Designing a nanobody against NfuA

The target is the 4Fe-4S-binding domain of the Fe-S cluster biogenesis protein NfuA from Synergistales: MNVMDSVNQLVESRIRPALQSHGGDIAVVSFDEDTGVLSASLQGACGTCPFAQETLRMQVEAVLKEQIPQVLSVVRV

The starting nanobody, numbered sequentially along its chain, is: DVQLVESGGGLVQAGGSLRVSCAASGRIDSNYSMGWFRQAPGKEREFVAAILWGIGITYYADSVKGRFTISRDSAKNTVYLQMNSLKPEDTAVYYCAARDLRLGGRRYEEGAYDYWGQGTQVTVSS

Predicted starting complex, target first:
């Protein structure tokens, strides 16, 4: 299973449901194999608040990094 | 700074249930993961459960999965550990801890947690 398959599986099984319970959502955009950077869009009711978006990114990053060693960081796009 | 105070420990018979609480005196926000660890006499402190404060994703040690439930109440700045189907092997001092997600680390690494409570004793009799 490649990195993007692992990311998508984790997003669908745990991350998206948690975000949707708060009125949010996530779209995985790309993964840079050279840098370990995952690009994702965070959407929803708190998606326009700078602190809320960065706080959500940090929690999403923690979940992904814990489970998928190749993911070194998550950036919002 | 964050101060953590556990409560709700006690003596319970095997098969019974107990809920322990951890009240935070500082503001816990979505930058934190809260966790429970336990230490039985003569053993090292071990991970029990953790919750991401903001989005509420939970984690459990295999030994407690299905029996323990971690939750939080943001309004009360409090984390709970509901312990069901208790076994004598669950006897330990239970510690609440807070991990700043900005500093990295992993949920089961006690060194990743910056703040610790004093512990509450849980004793399960046969």
């Amino acid at each position: 299973m490649n990195v993007m398959d692992s990311v998508n599986q984790l997003v669908e099984s745990r991350i998206r449901p948690a975000l949707q319970s708060h009125g949010g959502d996530i779209a995985v955009v790309s993964f840079d194999e050279d840098t370990g950077v995952l690009s994702a869009s965070l959407q929803g009711a708190c998606g326009t608040c700078p602190f809320a978006q960065e706080t959500l990114r940090m929690q999403v990053e923690a979940v992904l990094k814990e489970q998928i060693p190749q993911v070194l960081s998550v950036v919002r796009v | 700074d964050v101060q953590l105070v556990e409560s709700g420990g006690g003596l319970v018979q095997a098969g019974g249930s107990l809920r322990v609480s951890c009240a935070a005196s500082g503001r816990i926000d979505s930058n934190y993961s809260m966790g429970w660890f336990r230490q039985a006499p003569g053993k090292e402190r071990e991970f029990v459960a953790a919750i991401l404060w903001g989005i509420g994703i939970t984690y459990y040690a295999d030994s407690v999965k299905g029996r323990f439930t971690i939750s939080r109440d943001s309004a009360k700045n409090t984390v709970y550990l509901q312990m069901n189907s208790l076994k004598p092997e669950d006897t330990a001092v239970y510690y609440c801890a807070a991990r700043d997600l900005r500093l990295g680390g992993r949920r089961y690494e006690e060194g990743a947690y910056d703040y610790w409570g004093q512990g509450t004793q849980v004793t399960v009799s046969s």

All structures and binding outcomes here are computed, not measured.

Q: What does Y59W do in the binder's CDR2 loop?

A: The change is computed to be favorable. Tyrosine only grazes the target's R14 and V63, whereas tryptophan rests against V63. Its larger ring probably covers that hydrophobic side chain better. This design becomes the incumbent, the best so far, on which the next step builds.

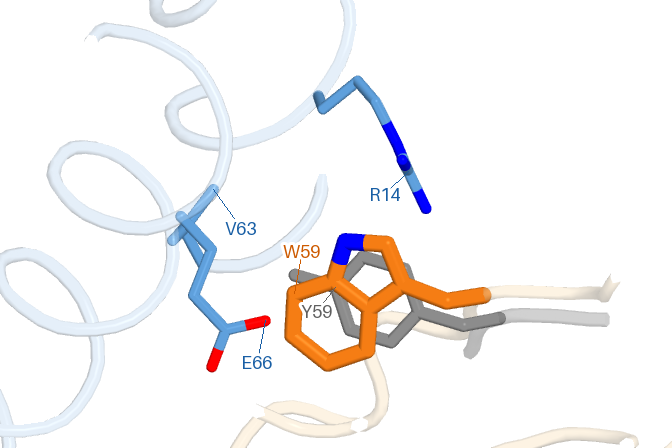
Y59W near target R14, V63 and E66, with the old side chain gray, the new one orange and target residues blue. Throughout, dashed lines are the polar contacts of just the one model drawn; the text counts only contacts that most of the models share.

Q: What about L52R+R99K, in CDR2 and CDR3?

A: Computed binding goes down sharply, and the model cannot place the binder reliably. In the incumbent, L52 lies near the target's Q59 and V63, and R99 forms a salt bridge with its E66. Arginine may bring charge into a partly hydrophobic spot, or lysine may bridge less well. Neither change is kept.

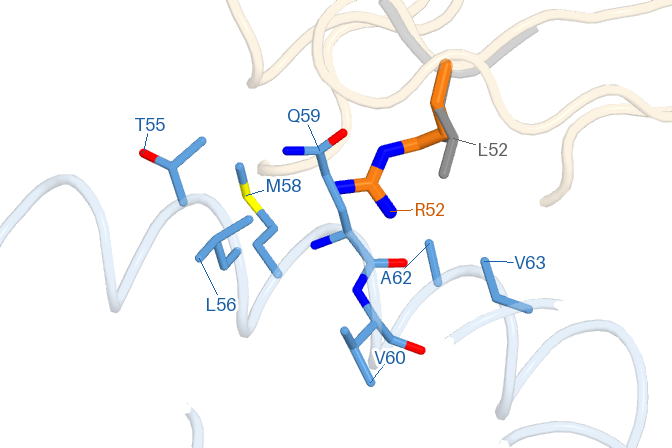
L52R, overlaid on the earlier pose, near target Q59, V60 and V63.

Q: How does I55L+R106K fare, again in CDR2 and CDR3?

A: The nanobody is more likely to bind, by the model, and both changes are carried forward. Leucine keeps isoleucine's contacts with the target's A18 and Q59, including a backbone hydrogen bond to Q59, and trades H22 for L19 and L56. Branching farther from the backbone may help it reach those leucines. K106 also settles against the target's E66, which arginine only brushed, so either change could be responsible.

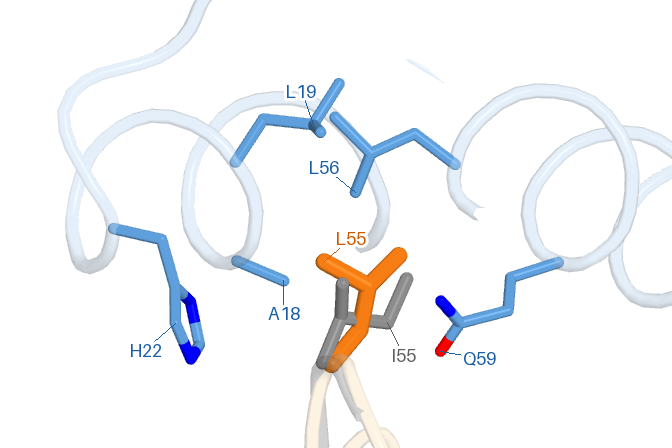
I55L among target A18, L19, H22, L56 and Q59.

Q: What happens with S30N+L55R, in CDR1 and CDR2?

A: The pair is computed to be strongly unfavorable, with no dependable bound structure. S30 had touched the target's T55, and L55 had nestled among its A18, L19 and L56. A charge in that hydrophobic patch is a plausible cause, though asparagine may contribute. The incumbent stays.

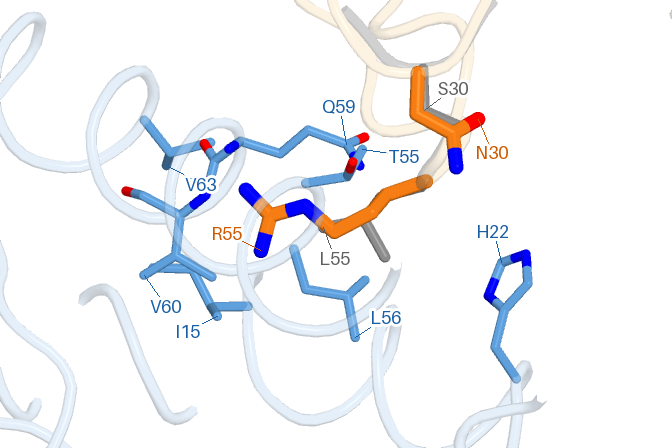
S30N+L55R, overlaid on the earlier pose, near target H22, T55, L56 and Q59.

Q: What is the effect of R99E in CDR3?

A: Computed binding falls steeply, leaving no trustworthy model of the complex. The change replaces the arginine that pairs with the target's E66 by another acid, presumably turning attraction into repulsion. R99 is retained.

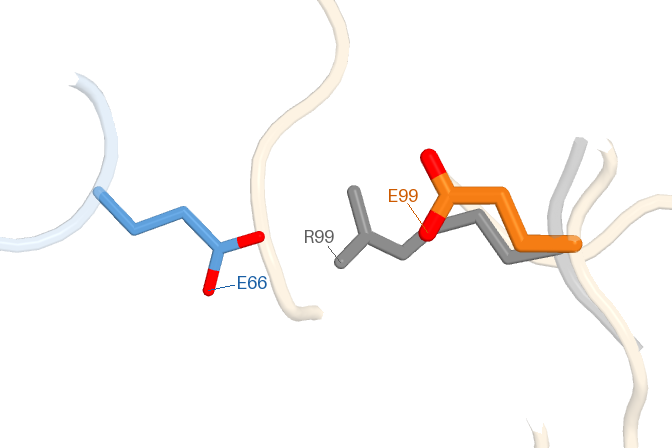
R99E, overlaid on the earlier pose, near target E66.

Q: Where does T58P+R107Y lead, in CDR2 and CDR3?

A: By the model, this variant is less likely to bind, so it is set aside. Proline preserves the backbone hydrogen bond to the target's R14. Tyrosine still lies against the target's E66 and keeps the backbone bond there, but loses arginine's salt bridge. Elsewhere some contacts form, while binder L55 leaves target L56 and binder L101 leaves target M58. The contacts single out no cause.

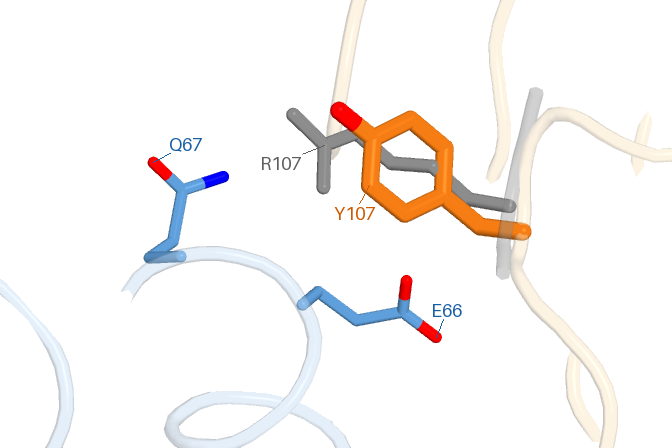
R107Y beside target E66 and Q67.

Q: And L101V, in CDR3?

A: Computed binding goes up substantially, making this the incumbent. Leucine leaned on the target's M58 and Q59; the shorter valine sits against its A62. Binder L52 now meets Q59, and K106 gains a hydrogen bond to the backbone of target E66, although S30 loses its contact with target T55 and G54 its bond to Q59. A compact side chain may let the loops seat better against this helix.

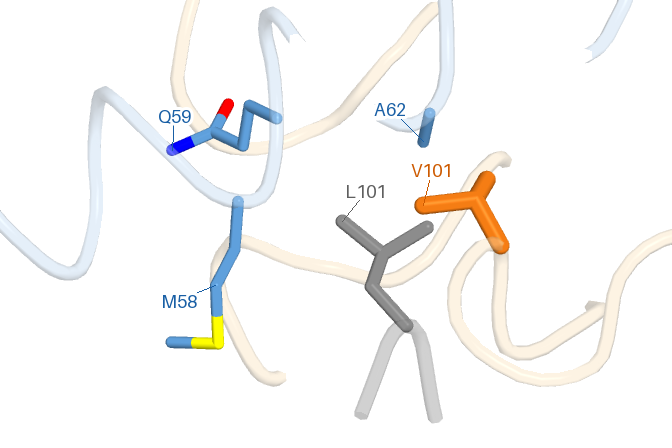
L101V near target M58, Q59 and A62.

Q: What follows from T58P+W59Y, neighbors in CDR2?

A: The model finds this variant much less likely to bind and gives it no reliable placement. T58 had made a backbone hydrogen bond to the target's R14, and W59 had covered its V63. Undoing the first step plausibly hurts, and proline may strain the strand. Both changes are dropped.

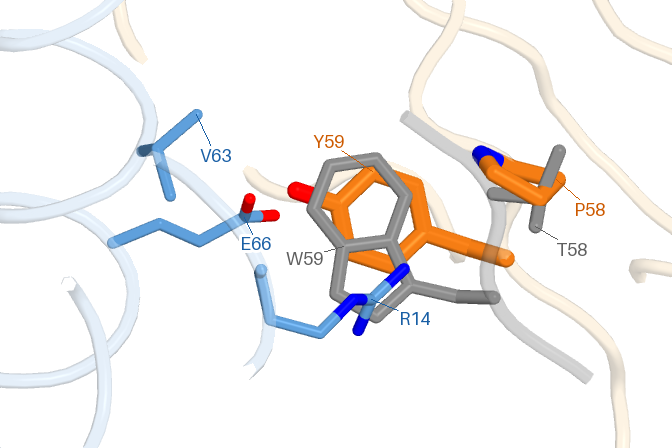
T58P+W59Y near target R14, V63 and E66.

Q: What does S30P+R107H bring to CDR1 and CDR3?

A: The combination is computed to be favorable and joins the incumbent. Proline's ring rests on the target's T55, which serine by now only skims. Histidine replaces arginine's salt bridge to target E66 with a hydrogen bond, keeping the backbone bond and close contact, and K106 also presses against E66. A salt bridge from position 107 thus seems dispensable, though the credit cannot be divided between the changes.

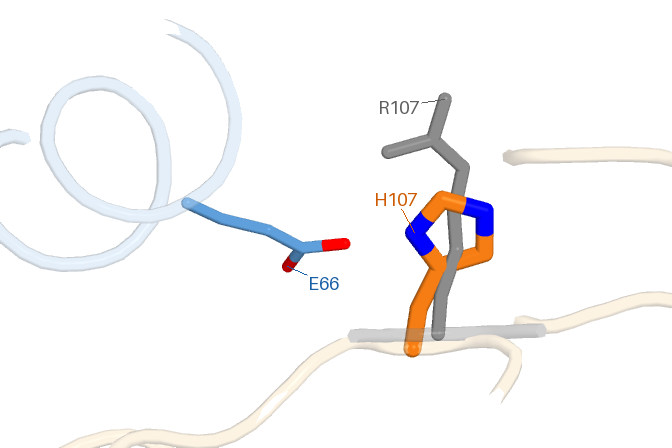
R107H beside target E66.

Q: How does the model judge L55I+V101L, in CDR2 and CDR3?

A: Computed binding drops heavily, and the incumbent stands. Isoleucine stays with the target's Q59 and touches its F51, but abandons A18, L19 and L56. Leucine at 101 adds target M58 and Q59 to A62, and the backbones of binder P30 and G54 bond to Q59. These additions apparently cannot offset the lost hydrophobic contacts or the extra bulk at 101.

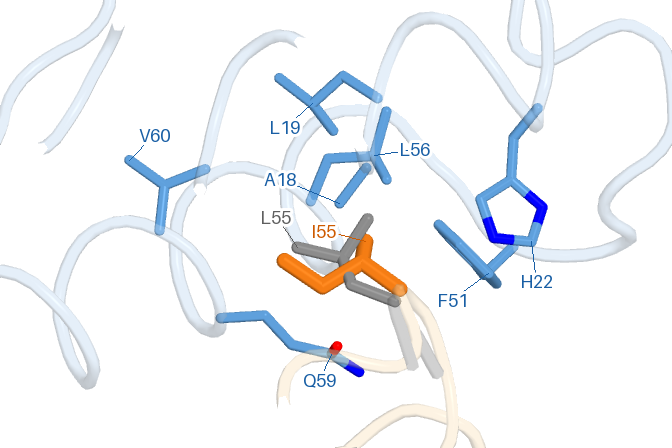
L55I near target A18, L19, F51, L56 and Q59.

Q: What comes of L55Y+G105R, in the same loops?

A: This step is computed to be very unfavorable, and no convincing complex emerges. Tyrosine may be too large for leucine's place among the target's A18, L19 and L56. Alternatively, arginine may disturb CDR3, where G105 just brushes target E66. Neither is adopted.

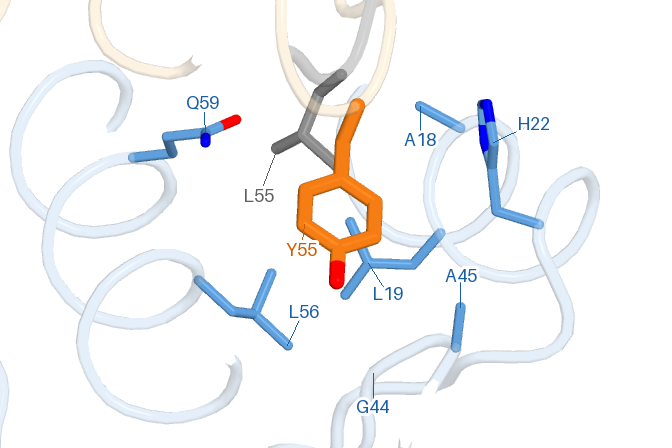
L55Y near target A18, L19, H22, L56 and Q59.

Q: What if CDR2 takes G54L+I57D?

A: Binding becomes far less likely, by the model, and the pair is discarded. Leucine keeps glycine's backbone hydrogen bond to the target's H22 and adds contact with its T55 and L56. Aspartate forms a salt bridge with target R14 and touches V63, but gives up isoleucine's fit against R14, I15 and A18. Binder P30 and V101 also lose their hold on target T55 and A62, respectively. The new charge pair may be a poor exchange for hydrophobic contact.

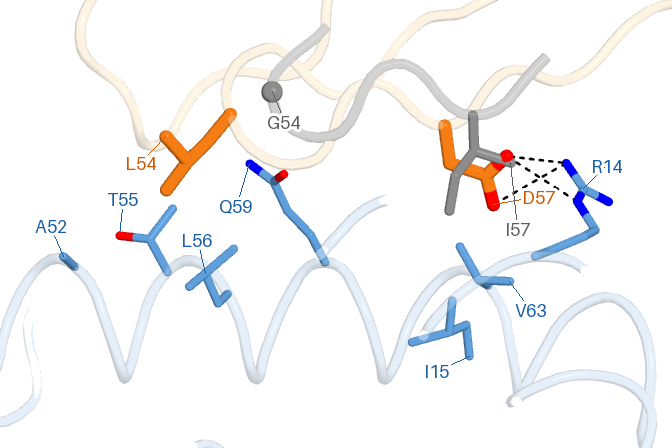
G54L+I57D near target R14, I15, T55, L56 and V63.

Q: What does G54Y do alone?

A: Computed binding goes down a long way, so glycine stays. Tyrosine keeps the backbone bond to the target's H22 and lies against its H22, T55, L56 and Q59, while binder P30 exchanges its T55 contact for a backbone bond to Q59. More contact need not mean a better fit: a side chain here may shift the neighboring loop or restrict a turn that suits glycine.

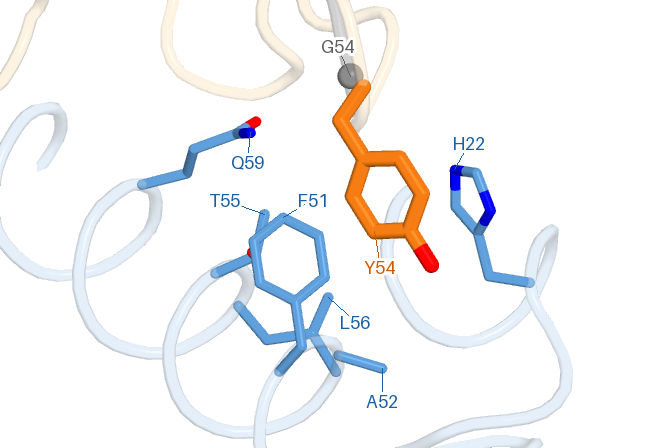
G54Y near target H22, T55, L56 and Q59.

Q: How about G54H+K106D, in CDR2 and CDR3?

A: The outcome is computed to be highly unfavorable, with the binder's position left uncertain. Histidine adds bulk where glycine bonds to the target's H22, and aspartate puts a negative charge where lysine meets its E66. Either could explain the decline, and the incumbent is unchanged.

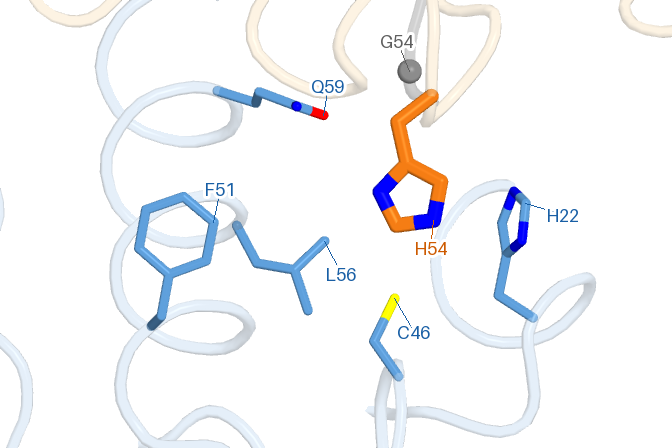
G54H near target H22, F51, L56 and Q59.

Q: What results from G54S+L55I in CDR2?

A: The model makes this variant much less likely to bind, and it is not kept. Serine touches the target's Q59, and its backbone bond moves there from H22. Isoleucine picks up a backbone bond to H22 and holds target A18, L19 and Q59, but loses L56. Even modest changes seem to unsettle this turn, though their effects cannot be separated.

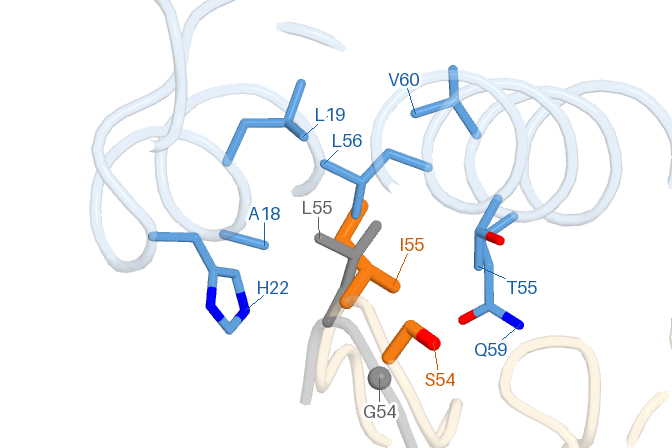
G54S+L55I near target A18, L19, H22, L56 and Q59.

Q: What is the outcome of N31H+V101L, in CDR1 and CDR3?

A: Computed binding declines markedly, and the incumbent remains. Position 31 makes only glancing contact with the target either way. Leucine at 101 touches target Q59 as well as A62, while binder I57 loses contact with target R14 and H107 loses its backbone bond to target E66. This agrees with the earlier preference for valine, without clearing histidine at 31.

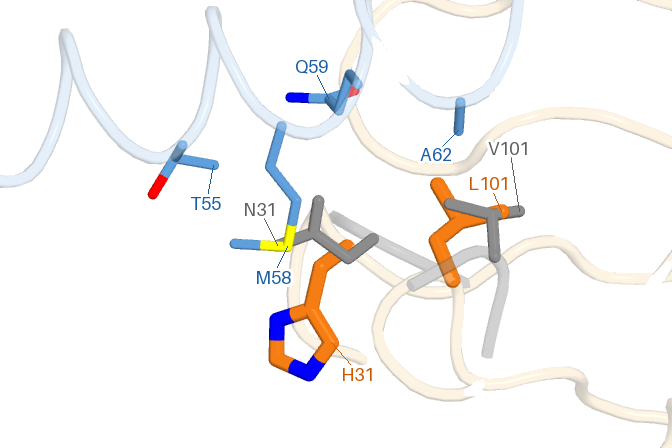
N31H+V101L near target T55, M58, Q59 and A62.

Q: What happens with L52G+K106G, in CDR2 and CDR3?

A: The pair is computed to be deeply unfavorable, and the model settles on no credible arrangement. Glycines remove the side chains that meet the target's Q59 and E66, and may also loosen both loops. L52 and K106 stay.

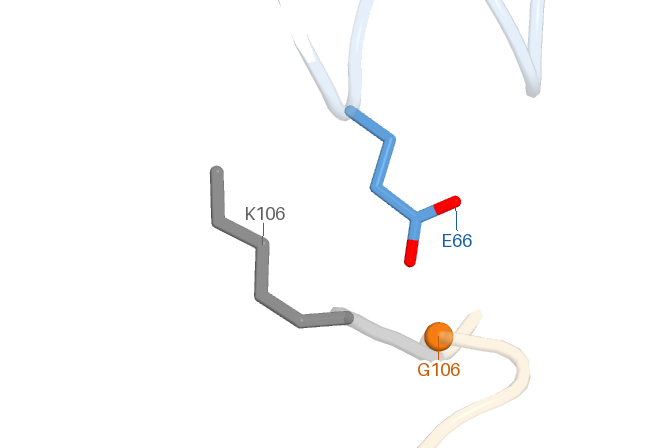
K106G near target E66.

Q: How does G54T fare in CDR2?

A: Computed binding goes down, though less than with tyrosine, and glycine is retained. Threonine keeps the backbone bond to the target's H22, adds one to its Q59 and touches its T55. Binder P30 again trades T55 for a bond to Q59, suggesting that even a small side chain here can displace CDR1.

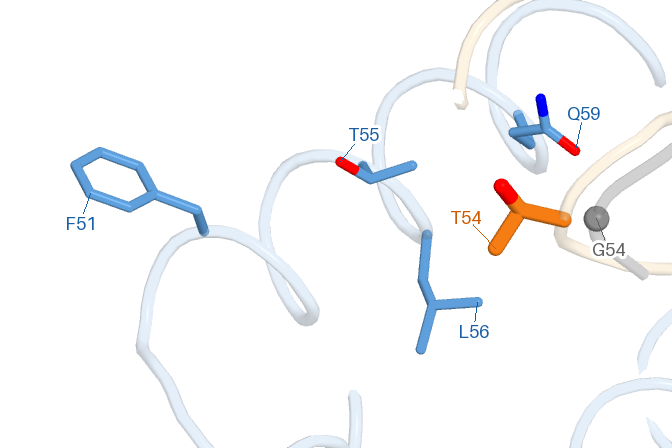
G54T near target F51, T55, L56 and Q59.

The best design overall carries S30P+I55L+Y59W+L101V+R106K+R107H. It has a confidently modelled interface and is predicted to be far more likely to bind than the starting nanobody. Its sequence is: DVQLVESGGGLVQAGGSLRVSCAASGRIDPNYSMGWFRQAPGKEREFVAAILWGLGITWYADSVKGRFTISRDSAKNTVYLQMNSLKPEDTAVYYCAARDVRLGGKHYEEGAYDYWGQGTQVTVSS

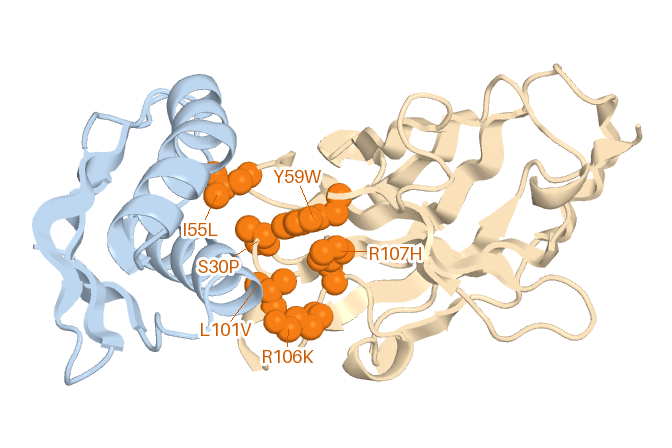
The final complex, with the target pale blue, the binder pale orange and the side chains that differ from the start as orange spheres.

For this largely helical site, the predictions favor well-fitted hydrophobic side chains in CDR2. Binder L55 lies among target A18, L19, L56 and Q59, binder I57 against R14, I15 and A18, binder W59 on V63, and binder L52 on Q59. The backbones of binder G54, L55 and T58 hydrogen-bond to target H22, Q59 and R14, respectively. In CDR1, P30 rests on target T55.

In CDR3, the predictions favor a compact valine at 101 against target A62, with R102 on target M58. Target E66 is best met by basic or hydrogen-bonding groups: R99 supplies the salt bridge, and K106 and H107 add hydrogen bonds and close contact.

The clearest things to avoid, by the model, are an acid at 99, leucine at 101, tyrosine in place of W59 and replacing G54, even when contacts are gained. Paired changes give weaker evidence against charge at 52, 55 or 57, isoleucine or tyrosine at 55, proline at 58, and aspartate or glycine at 106.